The target is a sequence from the RNA-directed DNA polymerase of the mobile element jockey, in Amphibalanus amphitrite: MLHILRTHIRPVLEYASVVWNTGYIDDLRSLEAVQRLWTRHIKDLQNMEYGDRLRQLNLFSVKGRLIRSDLIKCWKIFHSPGPIKPSDLWELSSERRTRGHQLKITVRRCQLDTRSRFFSERVVNEWNALPDSTVTSTSLAEFKSSLLKVLGDRLFDYFV

Our starting design is a helical minibinder of 89 residues: MEEEEITEEEIEERFKEIKEIAKEVIDELKKNPDDLIAEIFILILLYLAFKIDKLAKTKKTKKLAKKRQDELFKLFYELLKEIKKKEKQ

The two are predicted to dock like this:
């Protein structure tokens, strides 16, 4: 069972992950539409607006989960030992004149549209905008709790 | 001259495969709730369930496809409730 998932279905999942990470809007709209349709089948919710269904279910939109997932991955790379180091993906900013946190990533001047969709490029502005208290969270649980407050209603904004 | 229709047997076979995979994906999400790949796969499985429903043309096949689709929706709704419960703890 698990072997079949990893050998026959995992390559399809990895392709979908590439699409998700590259930001192809039509594919993301399709995933959001699936969630929109499914939540309409939940009892007592079929007549609610999609955003209200998400809030009642405490279910983030597809769009919100992408942003959240990117920021969690970024935090893990900075704060957890693992095969990927921050220096493999990013240069840390050395400038102190900004009022940000201590782990700011250098924004590359020549960002082309094709590269801006990849995780390591698209996460930079969102990461740099986080409060210092969020970035310096000492556990994943603390980071997730802080991130929930920072993102707020953006977690329920959805692709149309 | 006639379009091929999905049969009851094909519906059962496809939903059996989808349900088996769904249980594995659910198990992975219970172990690692931040597995974005598994979350995307849930959406793909839901998409396939809706697509099978659209292929059902007869009253009999539509009823069967709807029944199997509802079983899958229940599995994912139960997962959502479990995740929601953990976030409060």
């Amino acid at each position: 069972m698990l072997h079949i998932l990893r050998t026959h279905i995992r390559p399809v999942l990895e392709y979908a992950s590439v699409v998700w990470n590259t930001g192809y809007i039509d594919d993301l709209r399709s995933l959001e539409a699936v969630q929109r349709l499914w939540t309409r089948h939940i009892k007592d919710l079929q007549n609610m607006e999609y955003g209200d269904r998400l809030r009642q279910l405490n279910l983030f939109s597809v769009k919100g989960r992408l942003i959240r997932s990117d920021l969690i991955k970024c935090w893990k790379i900075f704060h957890s030992p693992g095969p990927i180091k921050p220096s493999d993906l990013w240069e840390l900013s050395s400038e102190r004149r900004t009022r940000g946190h201590q782990l700011k990533i250098t924004v590359r001047r020549c960002q082309l549209d094709t590269r801006s969709r990849f995780f390591s490029e698209r996460v930079v502005n969102e990461w740099n905008a986080l409060p210092d208290s969020t970035v310096t969270s000492t556990s994943l649980a603390e980071f997730k709790s802080s991130l929930l407050k920072v993102l707020g209603d953006r977690l329920f904004d959805y692709f149309v | 001259m006639e379009e091929e229709e999905i049969t009851e047997e094909e519906i059962e076979e496809r939903f059996k495969e989808i349900k088996e995979i769904a249980k594995e994906v659910i198990d992975e999400l219970k172990k690692n709730p931040d597995d974005l790949i598994a979350e995307i796969f849930i959406l793909i499985l839901l998409y396939l369930a809706f697509k099978i429903d659209k292929l059902a043309k007869t009253k009999k096949t539509k009823k069967l496809a709807k029944k199997r689709q509802d079983e899958l929706f229940k599995l994912f709704y139960e997962l959502l409730k479990e995740i929601k419960k953990k976030e409060k703890q």

The site is mostly helical. The binder's second helix lies across hydrophobic target residues, including L13, W20, L31, V34 and W38. Its third helix meets the target's W38, H41, I42 and L57 to L59, its first touches the target's M1 and I9, and a loop faces the target's positively charged R68 and K144.

Every structure and binding effect here is predicted, not measured. We compare each variant with the parent sequence, meaning the best design so far.

We begin with I40E and L46R in the binder, which together sharply decrease its predicted affinity. In the parent, I40 rests against the target's A16, W20 and L31, and L46 against its W38. The variant cannot be placed reliably. Burying charges on this hydrophobic surface is probably costly, though we cannot separate the two changes.

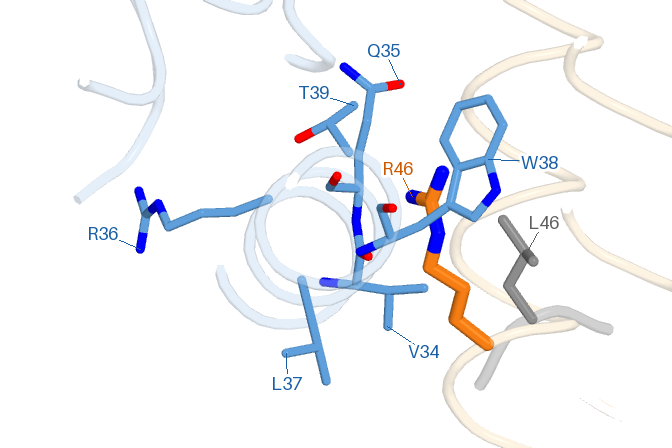
L46R, with the variant laid onto the parent's pose, shows the old side chain in gray, the new in orange and target residues V34 to T39 in blue. These views use one predicted model apiece and draw its polar contacts as dashes; some don't hold up in repeat predictions, and the text doesn't count them.

Benchmarked against the parent sequence, the E24I and Y77M variant ranks far lower for predicted binding. Originally, E24 touches the target's M1, while Y77 lies against its I42 and L57. Losing the aromatic ring may matter, but with two changes and no dependable model of the complex, that is a guess.

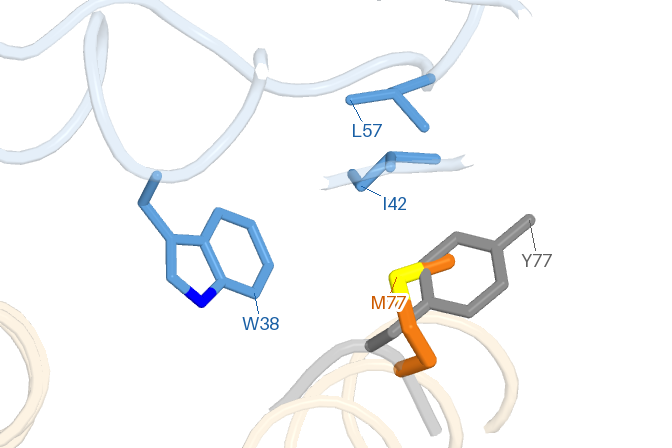
Y77M is shown beside target residues W38, I42 and L57.

Carrying F76P, the binder is severely impaired in modelled binding. F76 sits in the third helix, against the target's W38. The variant's placement is uncertain, but proline removes both the aromatic ring and a backbone hydrogen-bond donor, so it could disturb the helix as well as the contact.

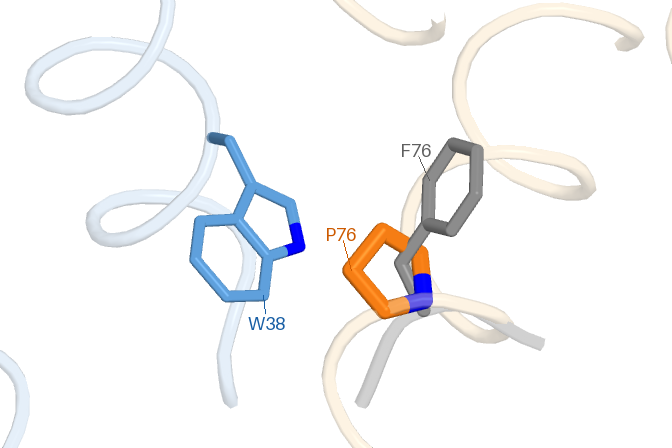
F76P is shown beside the target's W38.

Following D34E and K84L, predicted affinity decreases. The binder's loop residue D34 forms salt bridges with the target's R68 and K144, and its K84 hydrogen-bonds to the backbone of target Q56. No trustworthy pose emerges for the variant. Glutamate may fit less well with its extra length, and a leucine side chain cannot hydrogen-bond, so either could contribute.

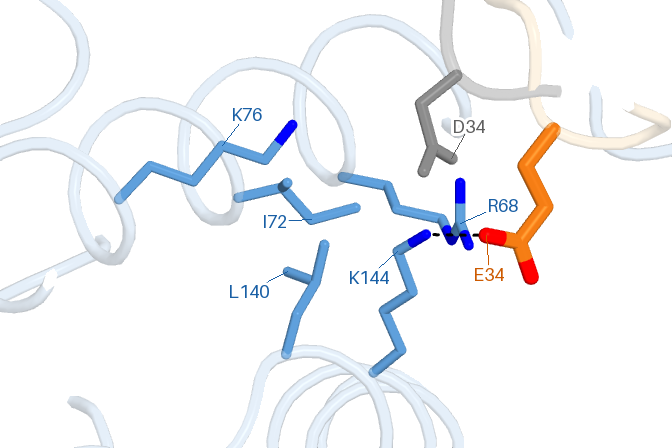
D34E is shown with target residues including R68 and K144.

The K66F and Y77K changes greatly decrease the binder's expected affinity. In the parent, K66 only grazes the target's H41, whereas Y77 covers its I42 and L57. A charge beside those hydrophobic residues is a plausible cause, although the new contacts cannot be established.

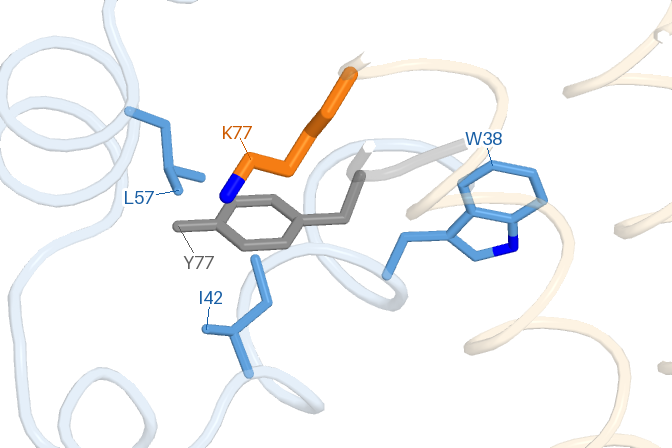
Y77K is shown with target residues W38, I42 and L57.

Against the parent sequence, the E24V and I40L variant ranks lower for computed binding. V24 keeps the contact with target M1 and adds target L5. L40 still meets the target's A16 and W20 but loses its L31. Side-chain shape may matter at binder position 40, but this pair does not isolate it.

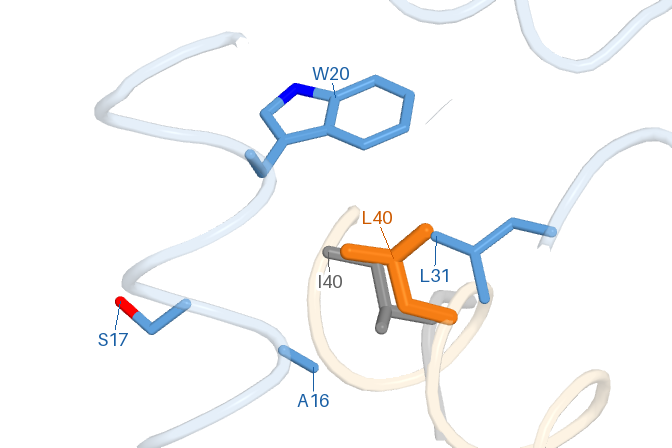
I40L is shown among target residues A16, S17, W20 and L31.

With I21K and F73M, the binder is impaired in predicted binding. Position 21 gives up the target's I9 and merely brushes its L13, while position 73 keeps the target's W38 but loses its H41. The binder shifts, and its F76 also leaves target W38. Thinner packing on both flanking helices is a reasonable explanation.

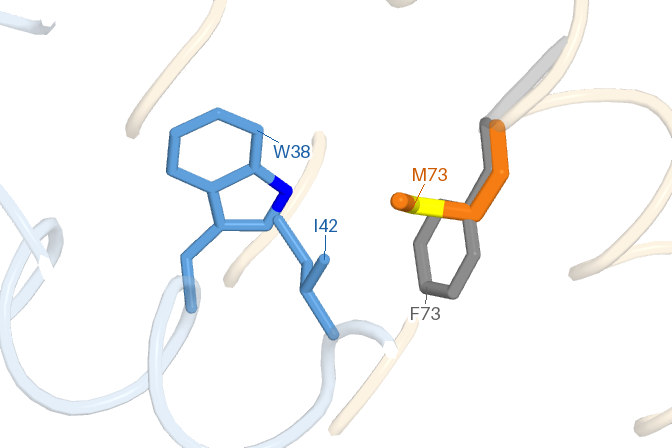
F73M is shown near target W38 and I42, with the old binder laid onto the new pose.

After I37D and F50I, both in the second helix, predicted affinity increases greatly. Where I37 leaned on the target's L13, D37 hydrogen-bonds to its S17, a natural pairing of carboxylate and hydroxyl. Where F50 touched the target's L37, W38 and H41, the smaller I50 touches only L37.

The binder also shifts: the backbone of its F73 gains a hydrogen bond to target W38, and its K84 gains one to the backbone of target N58. Perhaps the new polar contact, the reduced bulk or both let it settle better. We carry both changes forward as the new parent sequence.

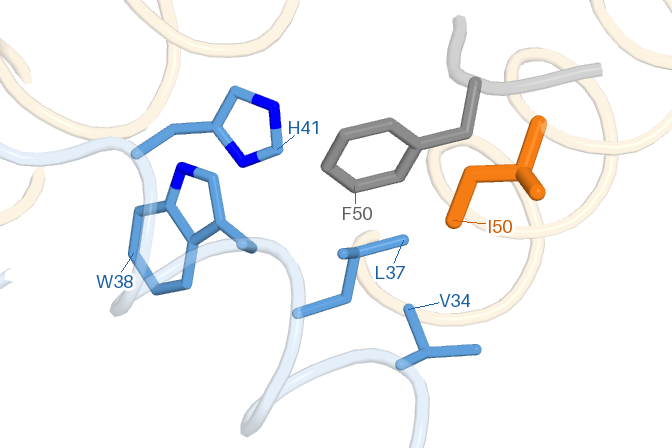
F50I is shown with target residues V34, L37, W38 and H41.

In this parent, Y77K alone sharply decreases modelled affinity. The tyrosine lies against target I42, whereas the lysine only skims target W38. Both newly gained hydrogen bonds from the third helix disappear, as does the contact between binder L80 and target L59. The ring seems to help seat this whole stretch.

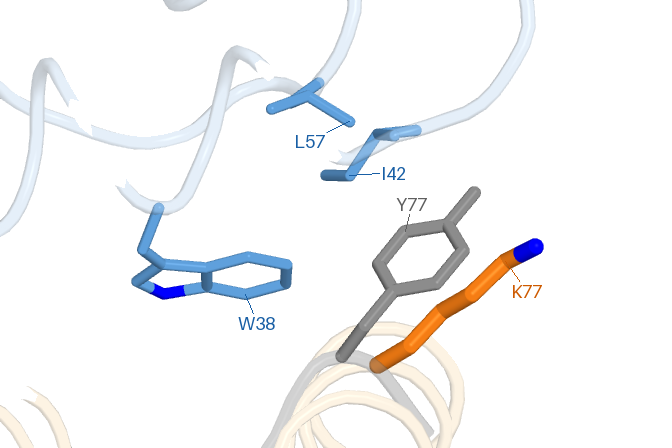
Y77K is shown near the target's W38, I42 and L57.

The K85E variant ranks about equally with the parent sequence for predicted binding. Neither side chain holds a lasting contact with the target, which probably explains why reversing the charge is tolerated. Binder L48 picks up target L5 without evident benefit, and we keep K85.

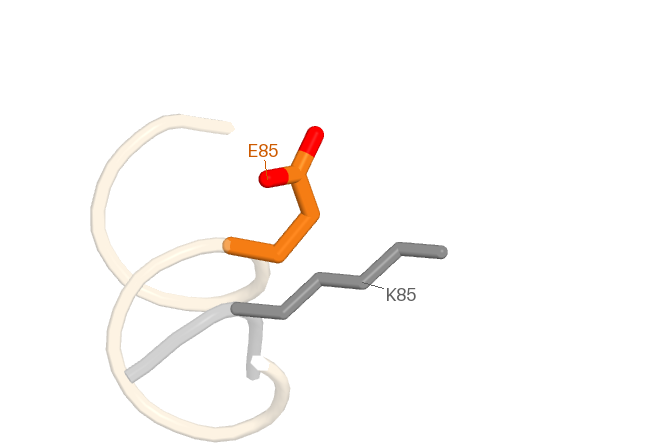
K85E is shown, with no target residue near enough to draw.

Carrying L43S, the binder is heavily impaired in computed binding. L43, in the middle of the second helix, nestles against the target's L31, V34 and Q35. Serine instead hydrogen-bonds to target R65, and the binder moves, losing contacts through its I40, L46 and F73. New hydrogen bonding apparently cannot repay the lost hydrophobic packing.

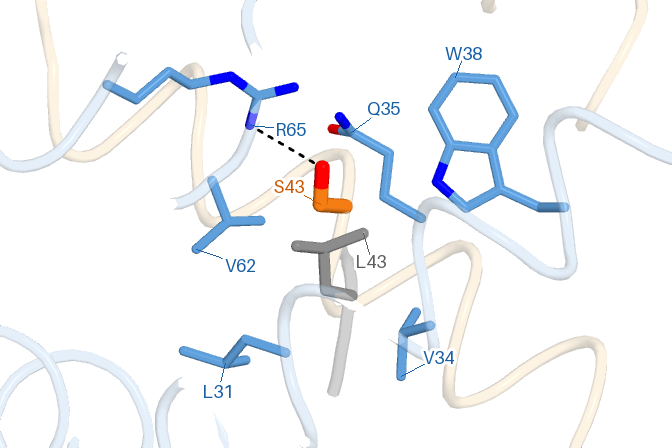
L43S is shown with target residues including L31, V34, Q35 and R65.

Following F73N, expected affinity decreases. Phenylalanine lies against the target's W38 and H41. Asparagine still makes a hydrogen bond to that tryptophan but packs against neither ring, and binder L46 loses target V34. This suggests that the position benefits from a broad hydrophobic face.

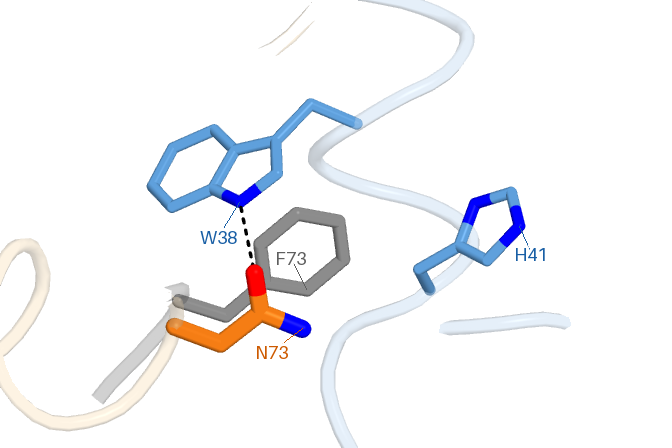
F73N is shown beside target W38 and H41, with the old binder laid onto the new pose.

In the first helix, the R14V change decreases the binder's predicted affinity. Arginine makes only glancing contact with the target's L2 and R6, while valine settles against its I9. The pose shifts, bringing binder Y47 and L48 onto target V12 and taking binder I40 off target L31. These contacts do not readily explain the decline.

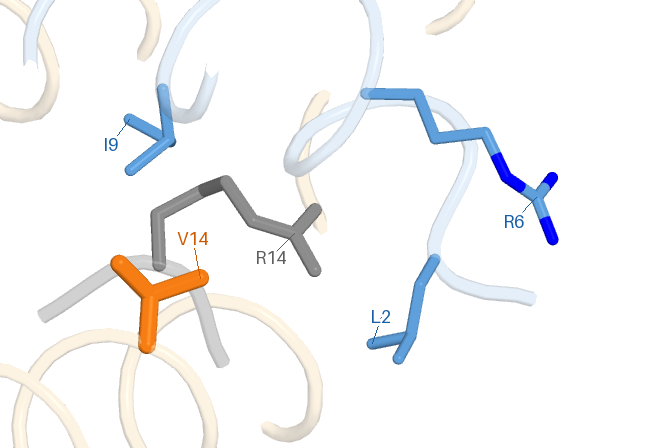
R14V is shown with target residues L2, R6 and I9.

Benchmarked against the parent sequence, the D70S variant ranks about the same for modelled binding. D70 scarcely reaches the target's H41, and serine finds no consistent partner, so there seems little to lose. The parent stays.

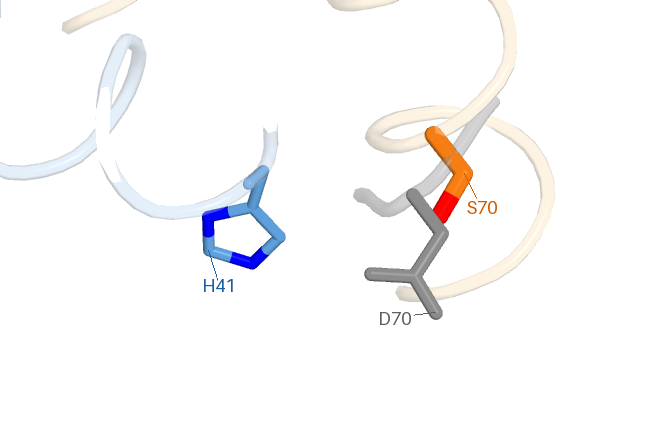
D70S is shown near the target's H41.

With E28S and L80F, the binder is essentially unchanged in predicted binding. Position 28 has no stable target contact either way, and F80 meets the same target residues as L80: W38, L57 and L59. That patch appears to accept either hydrophobic side chain. Neither change is carried forward.

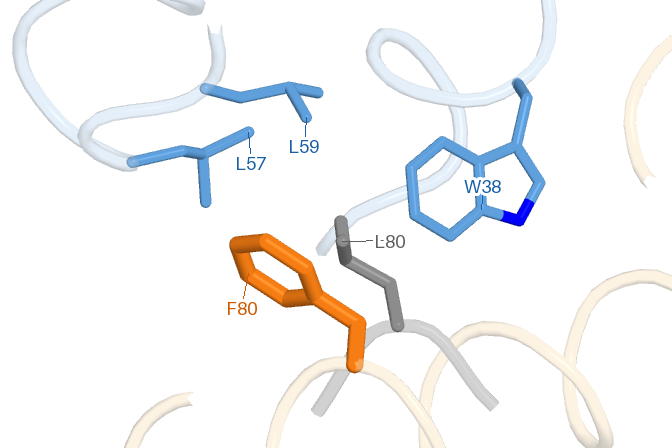
L80F is shown among target residues W38, L57 and L59.

After D34Q and E39N, computed affinity falls steeply. In the parent, D34 forms salt bridges with the target's R68 and K144, and E39 forms one with its R65. The neutral amides retain just a hydrogen bond to target R68 and packing against target R65. Charge pairing probably matters here, although we cannot apportion the loss between the two acids.

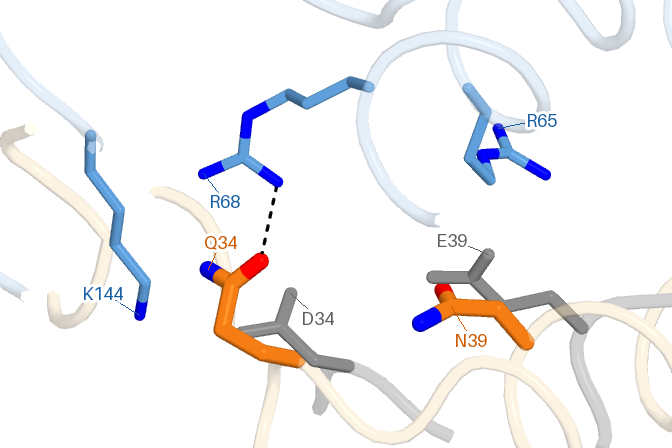
D34Q and E39N are shown with target residues R65, R68 and K144.

In the second helix, the F41K change increases the binder's predicted affinity. Phenylalanine touches the target's V12 and L13. Lysine keeps only the L13 contact, and binder L45 joins it there. Lysine's hydrocarbon stem may supply enough packing while its charge reaches water, but the contacts do not settle the reason. Notice that binder I40 loses target L31 here too, so that loss alone is a poor explanation for earlier declines. We keep F41K.

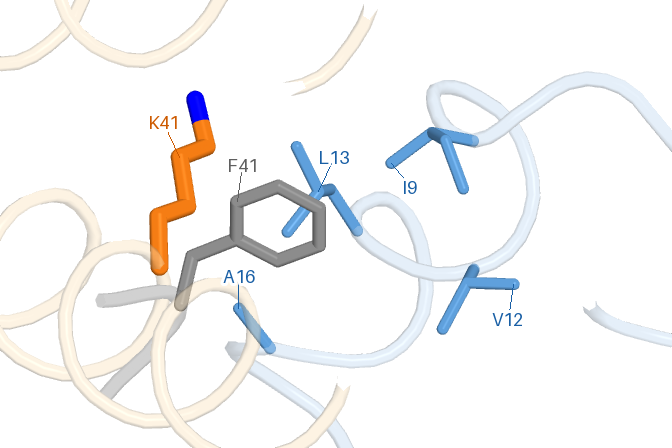
F41K is shown with target residues I9, V12, L13 and A16.

The best design overall carries I37D, F50I and F41K. Its interface is confidently modelled, and its predicted binding is far better than that of the starting design.

Here is its sequence: MEEEEITEEEIEERFKEIKEIAKEVIDELKKNPDDLDAEIKILILLYLAIKIDKLAKTKKTKKLAKKRQDELFKLFYELLKEIKKKEKQ

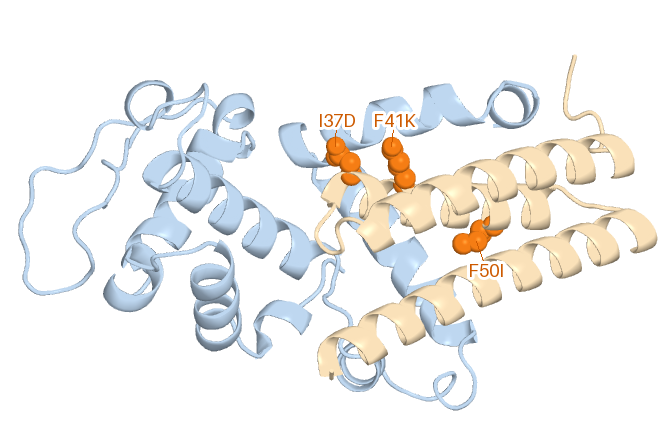
The whole final complex shows the target in pale blue and the binder in pale orange, with the I37D, F50I and F41K side chains as orange spheres.

So what does this target want from a binder? The predictions favor a hydrophobic center, with binder L43 against target L31 and Q35, and aromatic rings at binder positions 73, 76 and 77 around target W38, H41 and I42. Paired changes also support hydrophobic residues at binder positions 40 and 46, allow leucine or phenylalanine at 80, and favor the acids D34 and E39 opposite the target's R68, K144 and R65.

Elsewhere on the binder, the predictions favor D37 and I50 as a pair, lysine over phenylalanine at 41, and arginine over valine at 14, while positions 70 and 85 tolerate the changes tried. They argue against putting charges or small polar side chains into the hydrophobic center, placing proline in the third helix, and neutralizing the two acids that face the target's basic patch.